The target is the cellobiose-specific IIA component of a PTS system from an Erysipelotrichaceae bacterium.

Target sequence: MKNMELTCFNIISNAGAAKSAFLDALSAIKIKQFDSAKTKLKEGEHFLREAHKTHMGIISQEASGIKTEFSLLLMHAEDQINTAEIIKILVDELIQLYPKK

Starting nanobody, numbered sequentially along the chain: QVQLQESGGGLVQAGGSLRLSCAASGSGVSLSPMGWYRQAPGKEREFVATISPDGSASYADSVKGRFTISRDNAKNTVYLQMNSLKPEDTAVYYCAVSVPVLDPLGRSKRYWGQGTQVTVSS

Co-folded model of the target and the binder:
């Protein structure tokens, strides 16, 4: 099994976990479960940070002159980390639309 | 369906060691990050350590240098070696895995074990 394949699965899995946590946080806010939402936001940020750490490893390798082989799996990993960032941004904005009582 | 079973918890004196195990079964587990979390009474669940399928590990600052996470992909088992234990490490320890599912947004489903109690006495 290639090291790059596992690296991509690491990114994909962590990005997916981040998306789930952020959207679960929004769902919790909708029903006024604010402590649960806070915990889920923290979890999402942790998973996103893990995905970014792995992703930065690939970027550093390319910056040092080592070419990255293209693959559909790598392209998928790239789009999943990006969409996880977008979901975080939207959830942060949407949460502000709900009253904090 | 994913099933997780923790073992290895117990009572230990401060400065002692314990090794937790988490046996996992189910589709997609071998390609997914796995981790350990803990929850002390009256506190929120907190991150302890994670390990990716490629063996890359991350730790919470509070356990770095004392705890070591490892995995055996052939057995779908993750371990947490806990050394130099402190009373502050007392908690229920949970194993978790996040597995990608068929989802239009690319979300993952998170599975938790039942937890194993770790108690560190002074």
């Amino acid at each position: 099994m290639k090291n790059m394949e596992l690296t991509c699965f690491n990114i994909i899995s962590n990005a997916g976990a981040a998306k789930s946590a952020f959207l679960d946080a929004l769902s919790a806010i909708k029903i006024k479960q604010f402590d649960s939402a806070k915990t889920k936001l923290k979890e999402g940020e942790h998973f996103l940070r893990e995905a970014h750490k792995t992703h930065m490893g690939i970027i550093s390798q390319e910056a040092s002159g080592i070419k990255t082989e293209f693959s559909l799996l790598l392209m998928h990993a790239e789009d999943q980390i990006n969409t996880a960032e977008i979901i975080k941004i939207l959830v942060d904005e949407l949460i502000q639309l709900y009253p904090k009582k | 369906q994913v099933q997780l079973q923790e073992s290895g918890g117990g009572l230990v004196q401060a400065g002692g060691s314990l090794r937790l195990s988490c046996a996992a079964s189910g589709s997609g587990v071998s390609l997914s990050p796995m981790g350990w979390y803990r929850q002390a009474p009256g506190k929120e669940r907190e991150f302890v350590a994670t390990i990716s399928p490629d063996g890359s590990a991350s730790y919470a600052d509070s356990v770095k240098g004392r705890f070591t996470i490892s995995r055996d992909n052939a057995k779908n088992t993750v371990y947490l070696q806990m050394n130099s234990l402190k009373p502050e490490d007392t908690a229920v320890y949970y194993c978790a895995v996040s597995v990608p599912v068929l989802d239009p947004l690319g979300r993952s489903k998170r599975y938790w074990g039942q937890g194993t109690q770790v108690t560190v006495s002074s």

All structures and binding effects described here are computed, and none has been measured.

The binder's Pro100, in CDR3, rests against the target's Ser13. Would swapping the starting design for the Pro100→Ser variant improve predicted binding? No, it is a lateral move, and the starting design stays. Ser100 only grazes the target's Ile12 and Ser13, while the binder's Arg110 picks up a salt bridge to the target's Glu43. The looser packing and the new charge pair may offset each other.

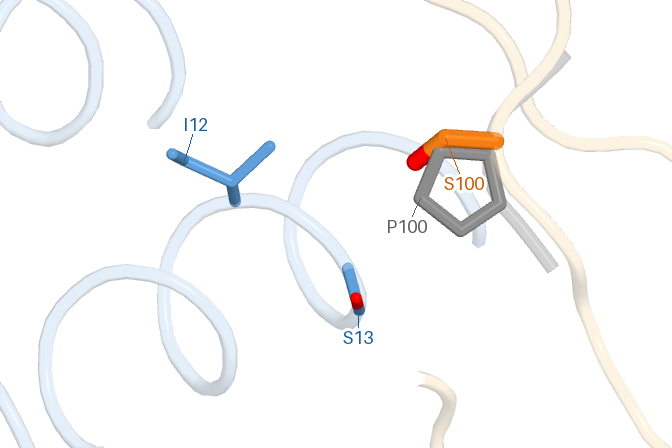
Pro100→Ser beside the target's Ile12 and Ser13, with the old side chain in gray, the new one in orange and target residues in blue. Dashes in these pictures mark polar contacts in a single prediction; the description keeps to bonds found in a majority of the models.

In CDR1, the binder's Leu31 lies against the target's Met1, and in CDR2 its Asp54 lies against the target's Leu6. Does making Leu31→Phe and Asp54→Thr together gain or lose predicted affinity? It gains affinity, and this becomes the best design so far. Phe31 keeps Met1 and also reaches the target's Phe9. Thr54 stays on Leu6, where the binder's Pro53 now joins it. A larger hydrophobic side chain and the removal of a charge beside a leucine both plausibly suit this greasy patch, but the trial cannot divide the credit between them.

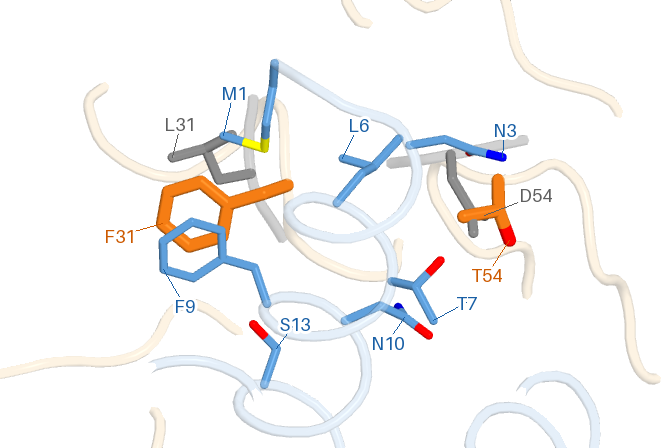
Leu31→Phe and Asp54→Thr near the target's Met1, Leu6, Phe9 and Asn10.

Ser56, in the binder's CDR2, makes only glancing contact with the target's Lys53. How should the Ser56→Thr variant rank against the best design so far? About level in predicted binding, so it is not kept. Thr56 hydrogen-bonds to the target's Glu50 and Lys53 and packs against Glu50, while the binder's framework residue Glu44 loses a hydrogen bond to the target's Thr39. Hydrogen bonds to exposed, charged side chains often add little, perhaps because water already satisfies those groups.

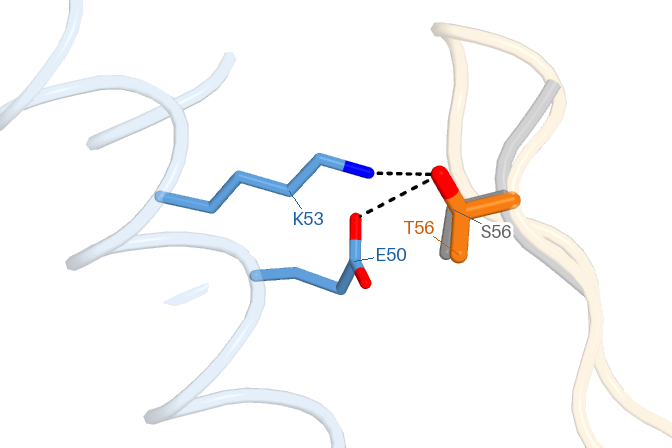
Ser56→Thr with the target's Glu50 and Lys53, the earlier binder overlaid on the new pose.

The binder's Gly106, in CDR3, brushes the target's Gly16, Lys19 and Gln80. Could Gly106→Leu boost binding? No, it is predicted to weaken it, and the glycine stays. Leu106 makes a backbone hydrogen bond to Lys19, but its side chain finds nothing to pack against. Glycine can adopt backbone angles that other residues find costly, so the loop may need that freedom, or simply the absence of a side chain.

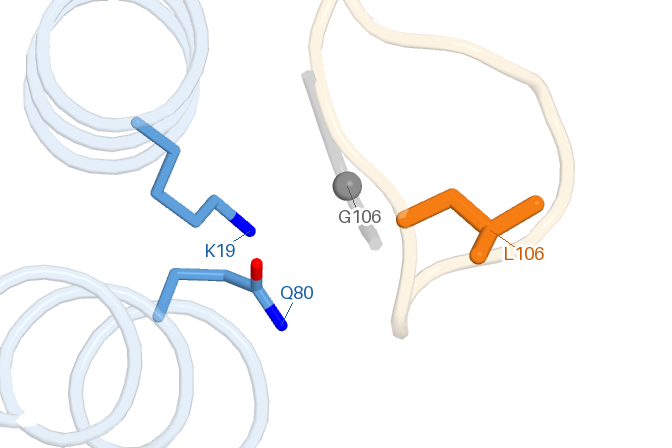
Gly106→Leu near the target's Lys19 and Gln80.

Thr50, in the binder's CDR2, packs against the target's Glu50. Would the Thr50→Asn variant be an improvement on the best design so far? No, predicted binding is about the same, and the mutation is set aside. Asn50 gives up the contact with Glu50 and only skims the target's His46. That particular packing contact therefore seems dispensable, at least with a polar residue of similar size in place.

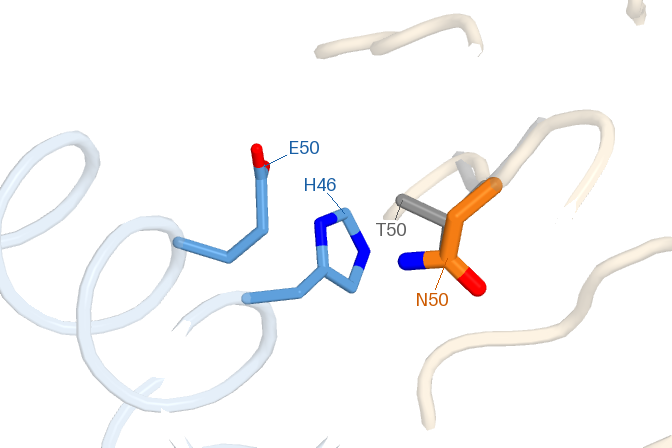
Thr50→Asn with the target's His46 and Glu50.

The binder's Pro53 sits against the target's Leu6 and Asn10, while its Gly106 lightly touches the target's Gly16, Lys19 and Gln80. Is the combination of Pro53→Trp and Gly106→Tyr expected to gain or lose affinity? It loses affinity and is dropped. Tyr106 reaches the target's His76 and Gln80, and Trp53 keeps Leu6 but leaves Asn10. The binder's Phe31 gains contact with Leu6, its Thr54 loses that contact, and its Glu44 no longer bonds to the target's Thr39. Either large ring could be disturbing the fit, although the result agrees with the earlier hint that position 106 prefers glycine.

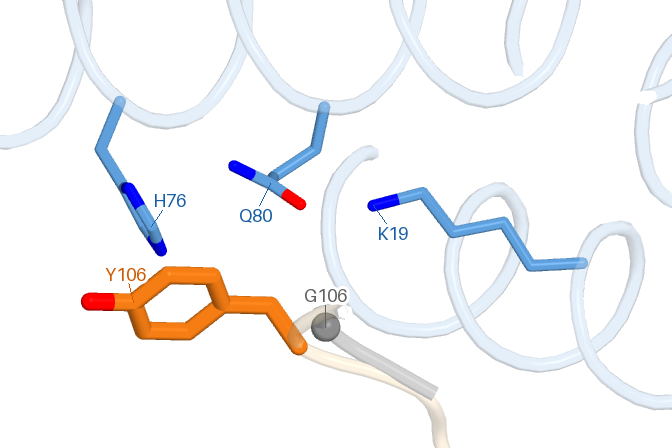
Gly106→Tyr near the target's Lys19, His76 and Gln80.

The binder's Phe31 covers the target's Met1 and Phe9. Where should the Phe31→Asp variant rank beside the best design so far? Level with it in the prediction, so phenylalanine remains. Asp31 lies against the target's Leu6 and Phe9 and no longer touches Met1. The contacts do not explain why a charge is tolerated among these hydrophobic residues. The result does warn against assuming that the aromatic ring accounts for the earlier gain from Leu31→Phe with Asp54→Thr.

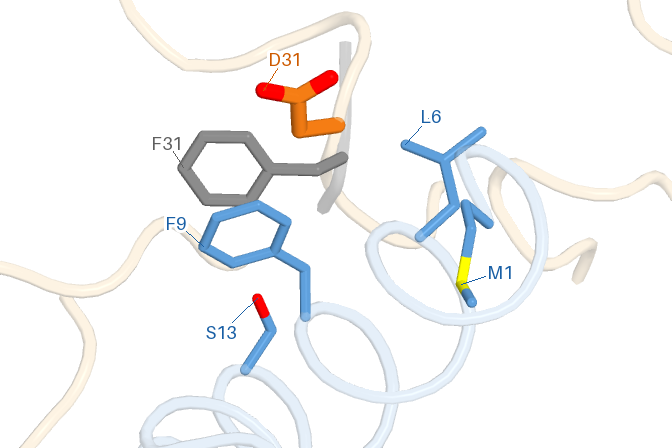
Phe31→Asp near the target's Met1, Leu6, Phe9 and Ser13.

Pro53 of the binder's CDR2 contacts the target's Leu6 and Asn10. Could Pro53→Leu strengthen binding? No, binding is predicted to stay about level, and proline is retained. Leu53 makes only slight contact with Asn10, and the neighboring Thr54 comes off Leu6, while the binder's Pro33 gains packing against the target's Phe47. The interface appears to trade contacts here, which suggests that the rigid proline ring is not essential.

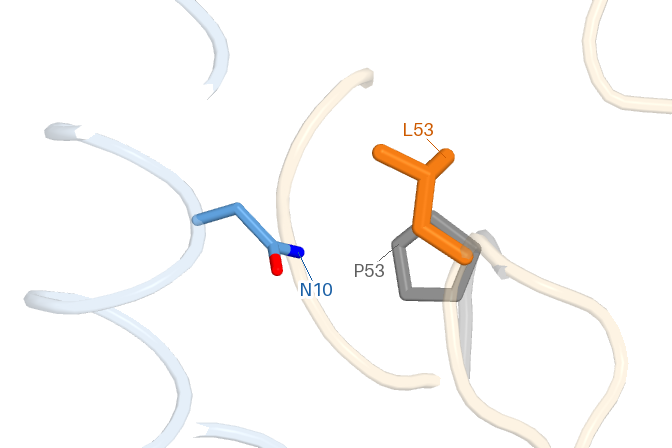
Pro53→Leu beside the target's Asn10, the earlier binder overlaid on the new pose.

The binder's Pro53 and Thr54 both lean on the target's Leu6, with Pro53 also touching its Asn10. Would adopting Pro53→Trp together with Thr54→Glu improve the design? No, it is a predicted setback, and neither is kept. Trp53 merely grazes Leu6 and Asn10, and Glu54 is only loosely near the target's Thr7 and Thr54. The binder's Phe31 gains Leu6, but its Glu44 loses the bond to the target's Thr39 and its Ser108 loses packing on the target's Ala17. Bulk and charge may both spoil the close fit around Leu6. Both variants containing Trp53 fare worse, but each carries another mutation, so tryptophan cannot be singled out.

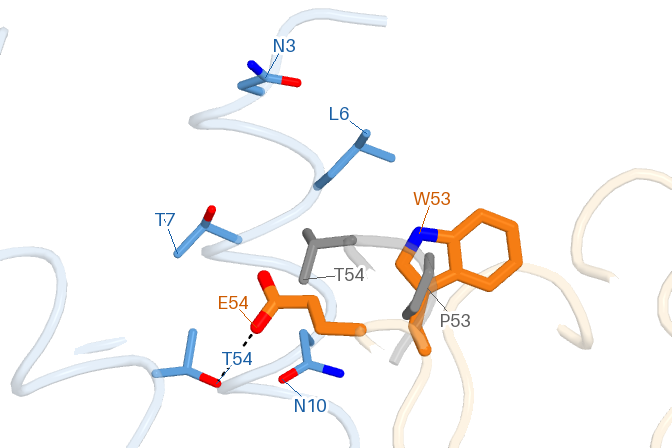
Pro53→Trp and Thr54→Glu near the target's Leu6, Thr7, Asn10 and Thr54.

Back in CDR3, the binder's Pro100 still rests on the target's Ser13. Does Pro100→Val gain or lose predicted affinity? It gains, and the variant becomes the best design so far. Val100 packs against the target's Ile12 as well as Ser13, although the binder's Ser108 gives up packing on the target's Ala17. Serine at position 100 only grazes these residues and brings no gain, so the likely benefit is a branched, nonpolar side chain that properly meets the isoleucine.

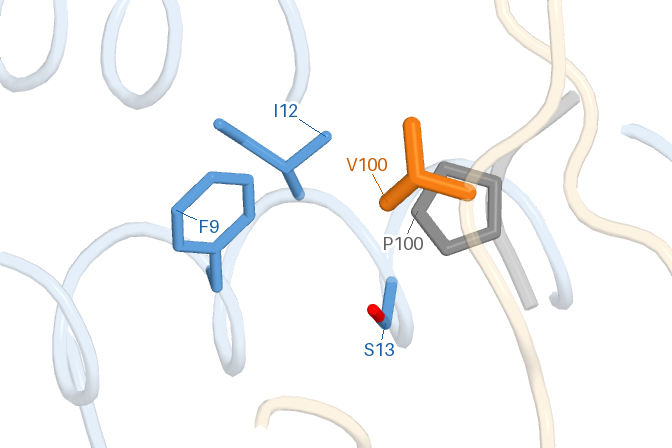
Pro100→Val with the target's Phe9, Ile12 and Ser13.

Arg110, in the binder's CDR3, lies against the target's Phe47. How should the Arg110→Lys variant be ranked against the best design so far? Below it in predicted binding, so arginine stays. Lys110 forms a salt bridge with the target's Glu43 but leaves Phe47. Elsewhere, the binder's Phe31 gains a backbone hydrogen bond to the target's Ser13, and its Pro33 gains packing on the target's Asn14 and Phe47. The binder's Glu44, Thr50 and Pro53 lose their contacts with the target's Thr39, Glu50 and Asn10, respectively. Arginine's flat guanidinium group suits an aromatic ring, and that shape may matter here beyond the positive charge.

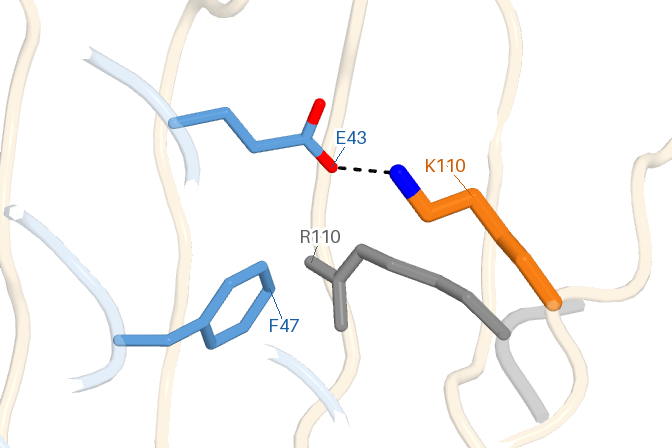
Arg110→Lys with the target's Glu43 and Phe47.

In CDR2, the binder's Thr50 packs on the target's Glu50, and its Thr54 on the target's Leu6. Could Thr50→Ser with Thr54→Asn boost binding? No, the pair is predicted to reduce it and is discarded. Ser50 hydrogen-bonds to the target's His46, Asn54 only brushes the target's Leu6, Asn10 and Thr54, and the binder's Glu44 loses its bond to the target's Thr39. Since position 50 tolerates asparagine, weaker packing on Leu6 is a reasonable suspect, though neither mutation is tested alone.

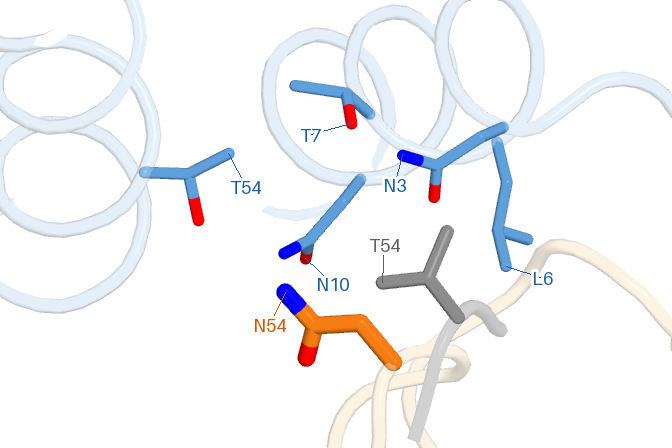
Thr54→Asn in the binder, near the target's Leu6, Thr7, Asn10 and Thr54.

Ser52, in the binder's CDR2, is by now only in light contact with the target's Asn10. Would replacing the best design so far with the Ser52→Asp variant improve predicted binding? No, it is a step back, and serine is retained. Asp52 both hydrogen-bonds to Asn10 and packs against it, while the bond between the binder's Glu44 and the target's Thr39 disappears. One possible explanation is that stripping water from a carboxylate costs more than a bond to a neutral partner repays.

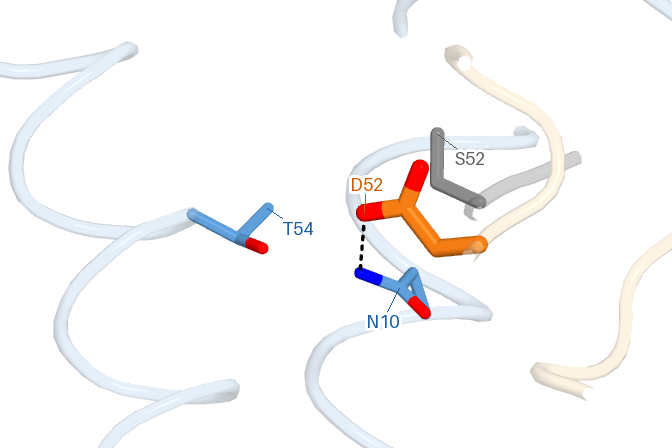
Ser52→Asp near the target's Asn10 and Thr54.

The binder's Ser30, in CDR1, hardly reaches the target's Leu6. Is Ser30→Asn expected to gain or lose affinity? Neither, as it stays about the same, and the mutation is not carried forward. Asn30 is just as marginal a neighbor of Leu6, as befits a position at the rim of the interface. The binder's Glu44 again loses its bond to the target's Thr39, so that loss alone is unlikely to explain the setbacks in other trials.

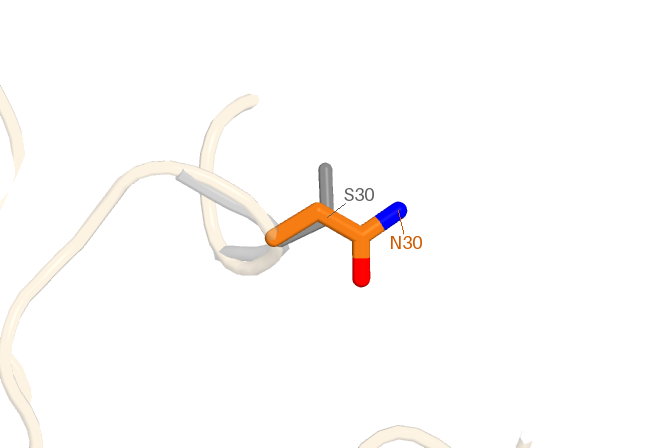
Ser30→Asn, with no target residue close enough to be drawn.

In CDR3, the binder's Ser98 lightly touches the target's Ser13, Ala17 and Phe47. The binder's Ser108 packs on the target's Ser13 and Gly16, hydrogen-bonds to the backbone of Ser13, and uses its own backbone to bond with the backbone of Gly16 and with the target's Ser20. How should a variant with Ser98→Arg and Ser108→Arg rank against the best design so far? Far below it in predicted binding, and it is rejected. The complex can no longer be modelled with confidence, so no new contacts can be described. Long, charged side chains probably cannot fit where the loop runs so close to the target helix, though either mutation could be responsible.

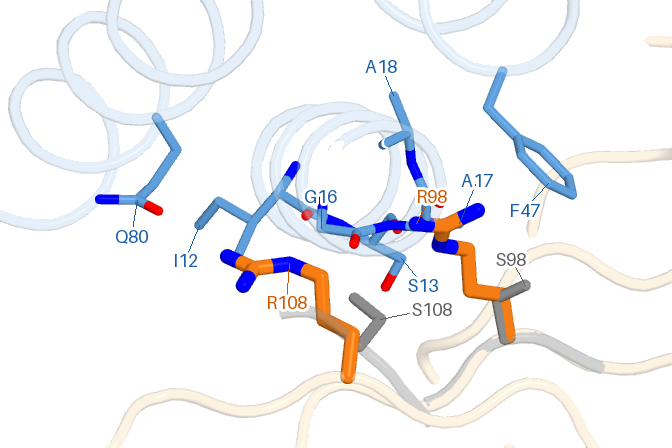
Ser98→Arg and Ser108→Arg near the target's Ser13, Gly16, Ala17 and Phe47, the variant overlaid on the earlier design's pose.

The binder's Ser98 remains loosely placed beside the target's Ser13, Ala17 and Phe47. Could Ser98→Val boost binding? Yes, it is predicted to, and this becomes the best design so far. Val98 packs against both Ser13 and Phe47. A compact, nonpolar side chain probably fills space that serine leaves open and gives the aromatic ring a better partner, without the length or charge of arginine.

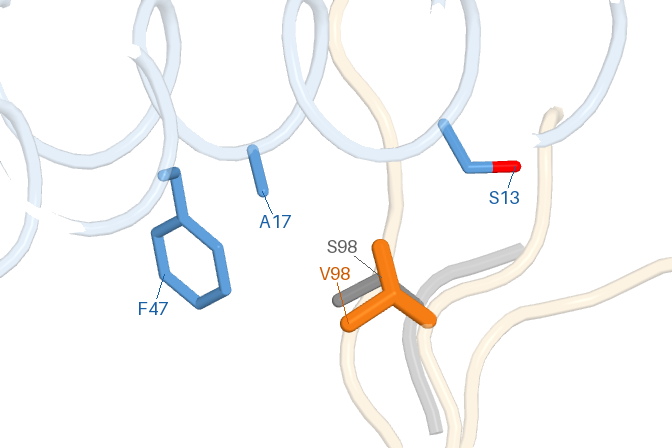
Ser98→Val with the target's Ser13, Ala17 and Phe47.

The binder's Ser108 nestles against the target's Ser13 and Gly16, making hydrogen bonds to both and to the target's Ser20. Would switching to the Ser108→Tyr variant improve the design? No, it is a large predicted setback, and serine stays. Once more, no reliable binding pose emerges, this time from a single mutation. The target's Gly16 has no side chain and lets the loop approach very closely, so there is probably no room for a ring. The same crowding could account for the outcome of the variant containing Arg108.

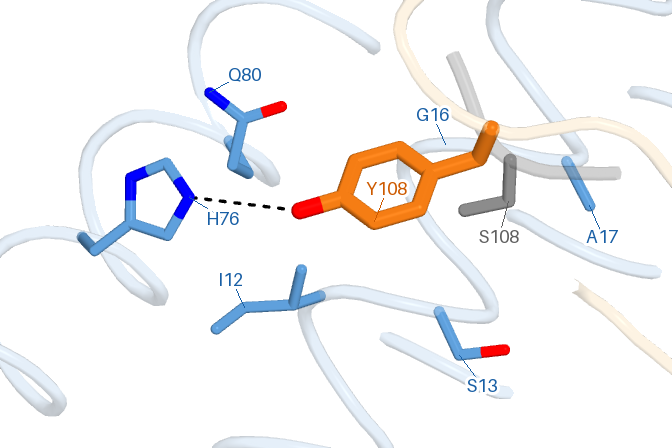
Ser108→Tyr near the target's Ile12, Ser13, Gly16 and Ala17.

Ser58, in the binder's CDR2, hydrogen-bonds to the target's Glu50 and Lys53. Does Ser58→Phe gain or lose predicted affinity? It loses a great deal and is not kept. Phe58 packs against Glu50 but cannot make either side-chain hydrogen bond. Placing a bulky nonpolar ring beside these charged residues probably both crowds them and deprives them of a polar partner.

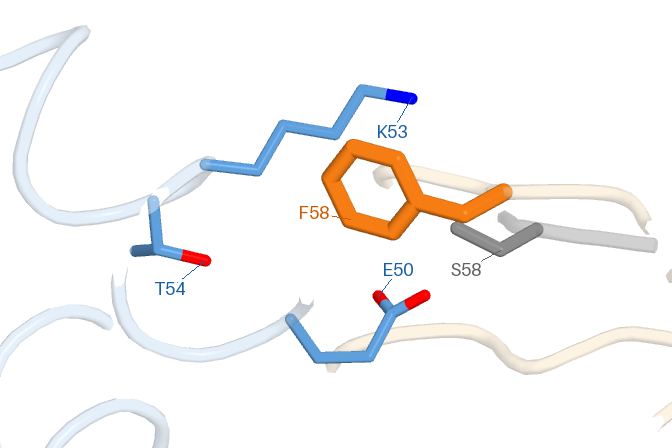
Ser58→Phe near the target's Glu50, Lys53 and Thr54.

The best design overall carries Leu31→Phe, Asp54→Thr, Ser98→Val and Pro100→Val. It is predicted to bind far better than the starting nanobody, and its interface is modelled with confidence.

Final sequence: QVQLQESGGGLVQAGGSLRLSCAASGSGVSFSPMGWYRQAPGKEREFVATISPTGSASYADSVKGRFTISRDNAKNTVYLQMNSLKPEDTAVYYCAVVVVVLDPLGRSKRYWGQGTQVTVSS

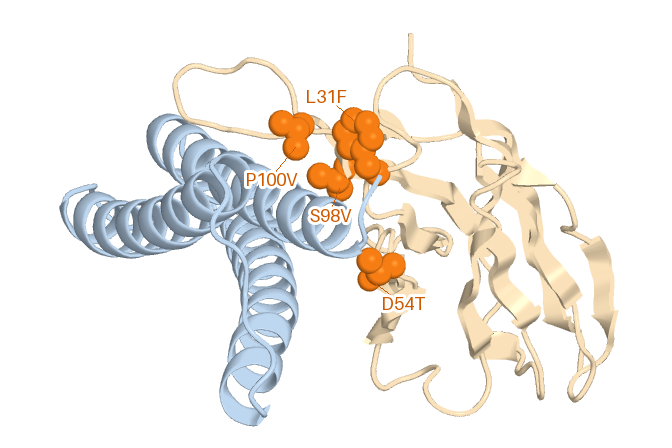
The whole final complex, with the target in pale blue, the binder in pale orange and the side chains that differ from the start as orange spheres.

The predictions favor a binder whose CDR3 lies close along the target helix from Ile12 to Ser20. They favor a small serine at binder position 108, hydrogen-bonded to that helix, glycine at 106, and compact hydrophobic valines at 98 and 100 to meet the target's Ile12, Ser13 and Phe47. At binder position 110 they prefer arginine, which in the final model both packs on the target's Phe47 and pairs with its Glu43.

In CDR2, the predictions favor serine at 58 to bond with the target's Glu50 and Lys53, and serine over aspartate at 52. Against the target's Met1, Leu6 and Phe9 they favor the binder's Phe31 and Thr54 as a pair, though position 31 also tolerates aspartate. Binder positions 30, 50 and 56 accept modest polar substitutions with no predicted benefit. Above all, the predictions argue against bulky side chains at 108 and 58, and they also discourage bulk at 106 and possibly tryptophan at 53. On this target, filling small gaps with small nonpolar groups looks more promising than adding hydrogen bonds or charge.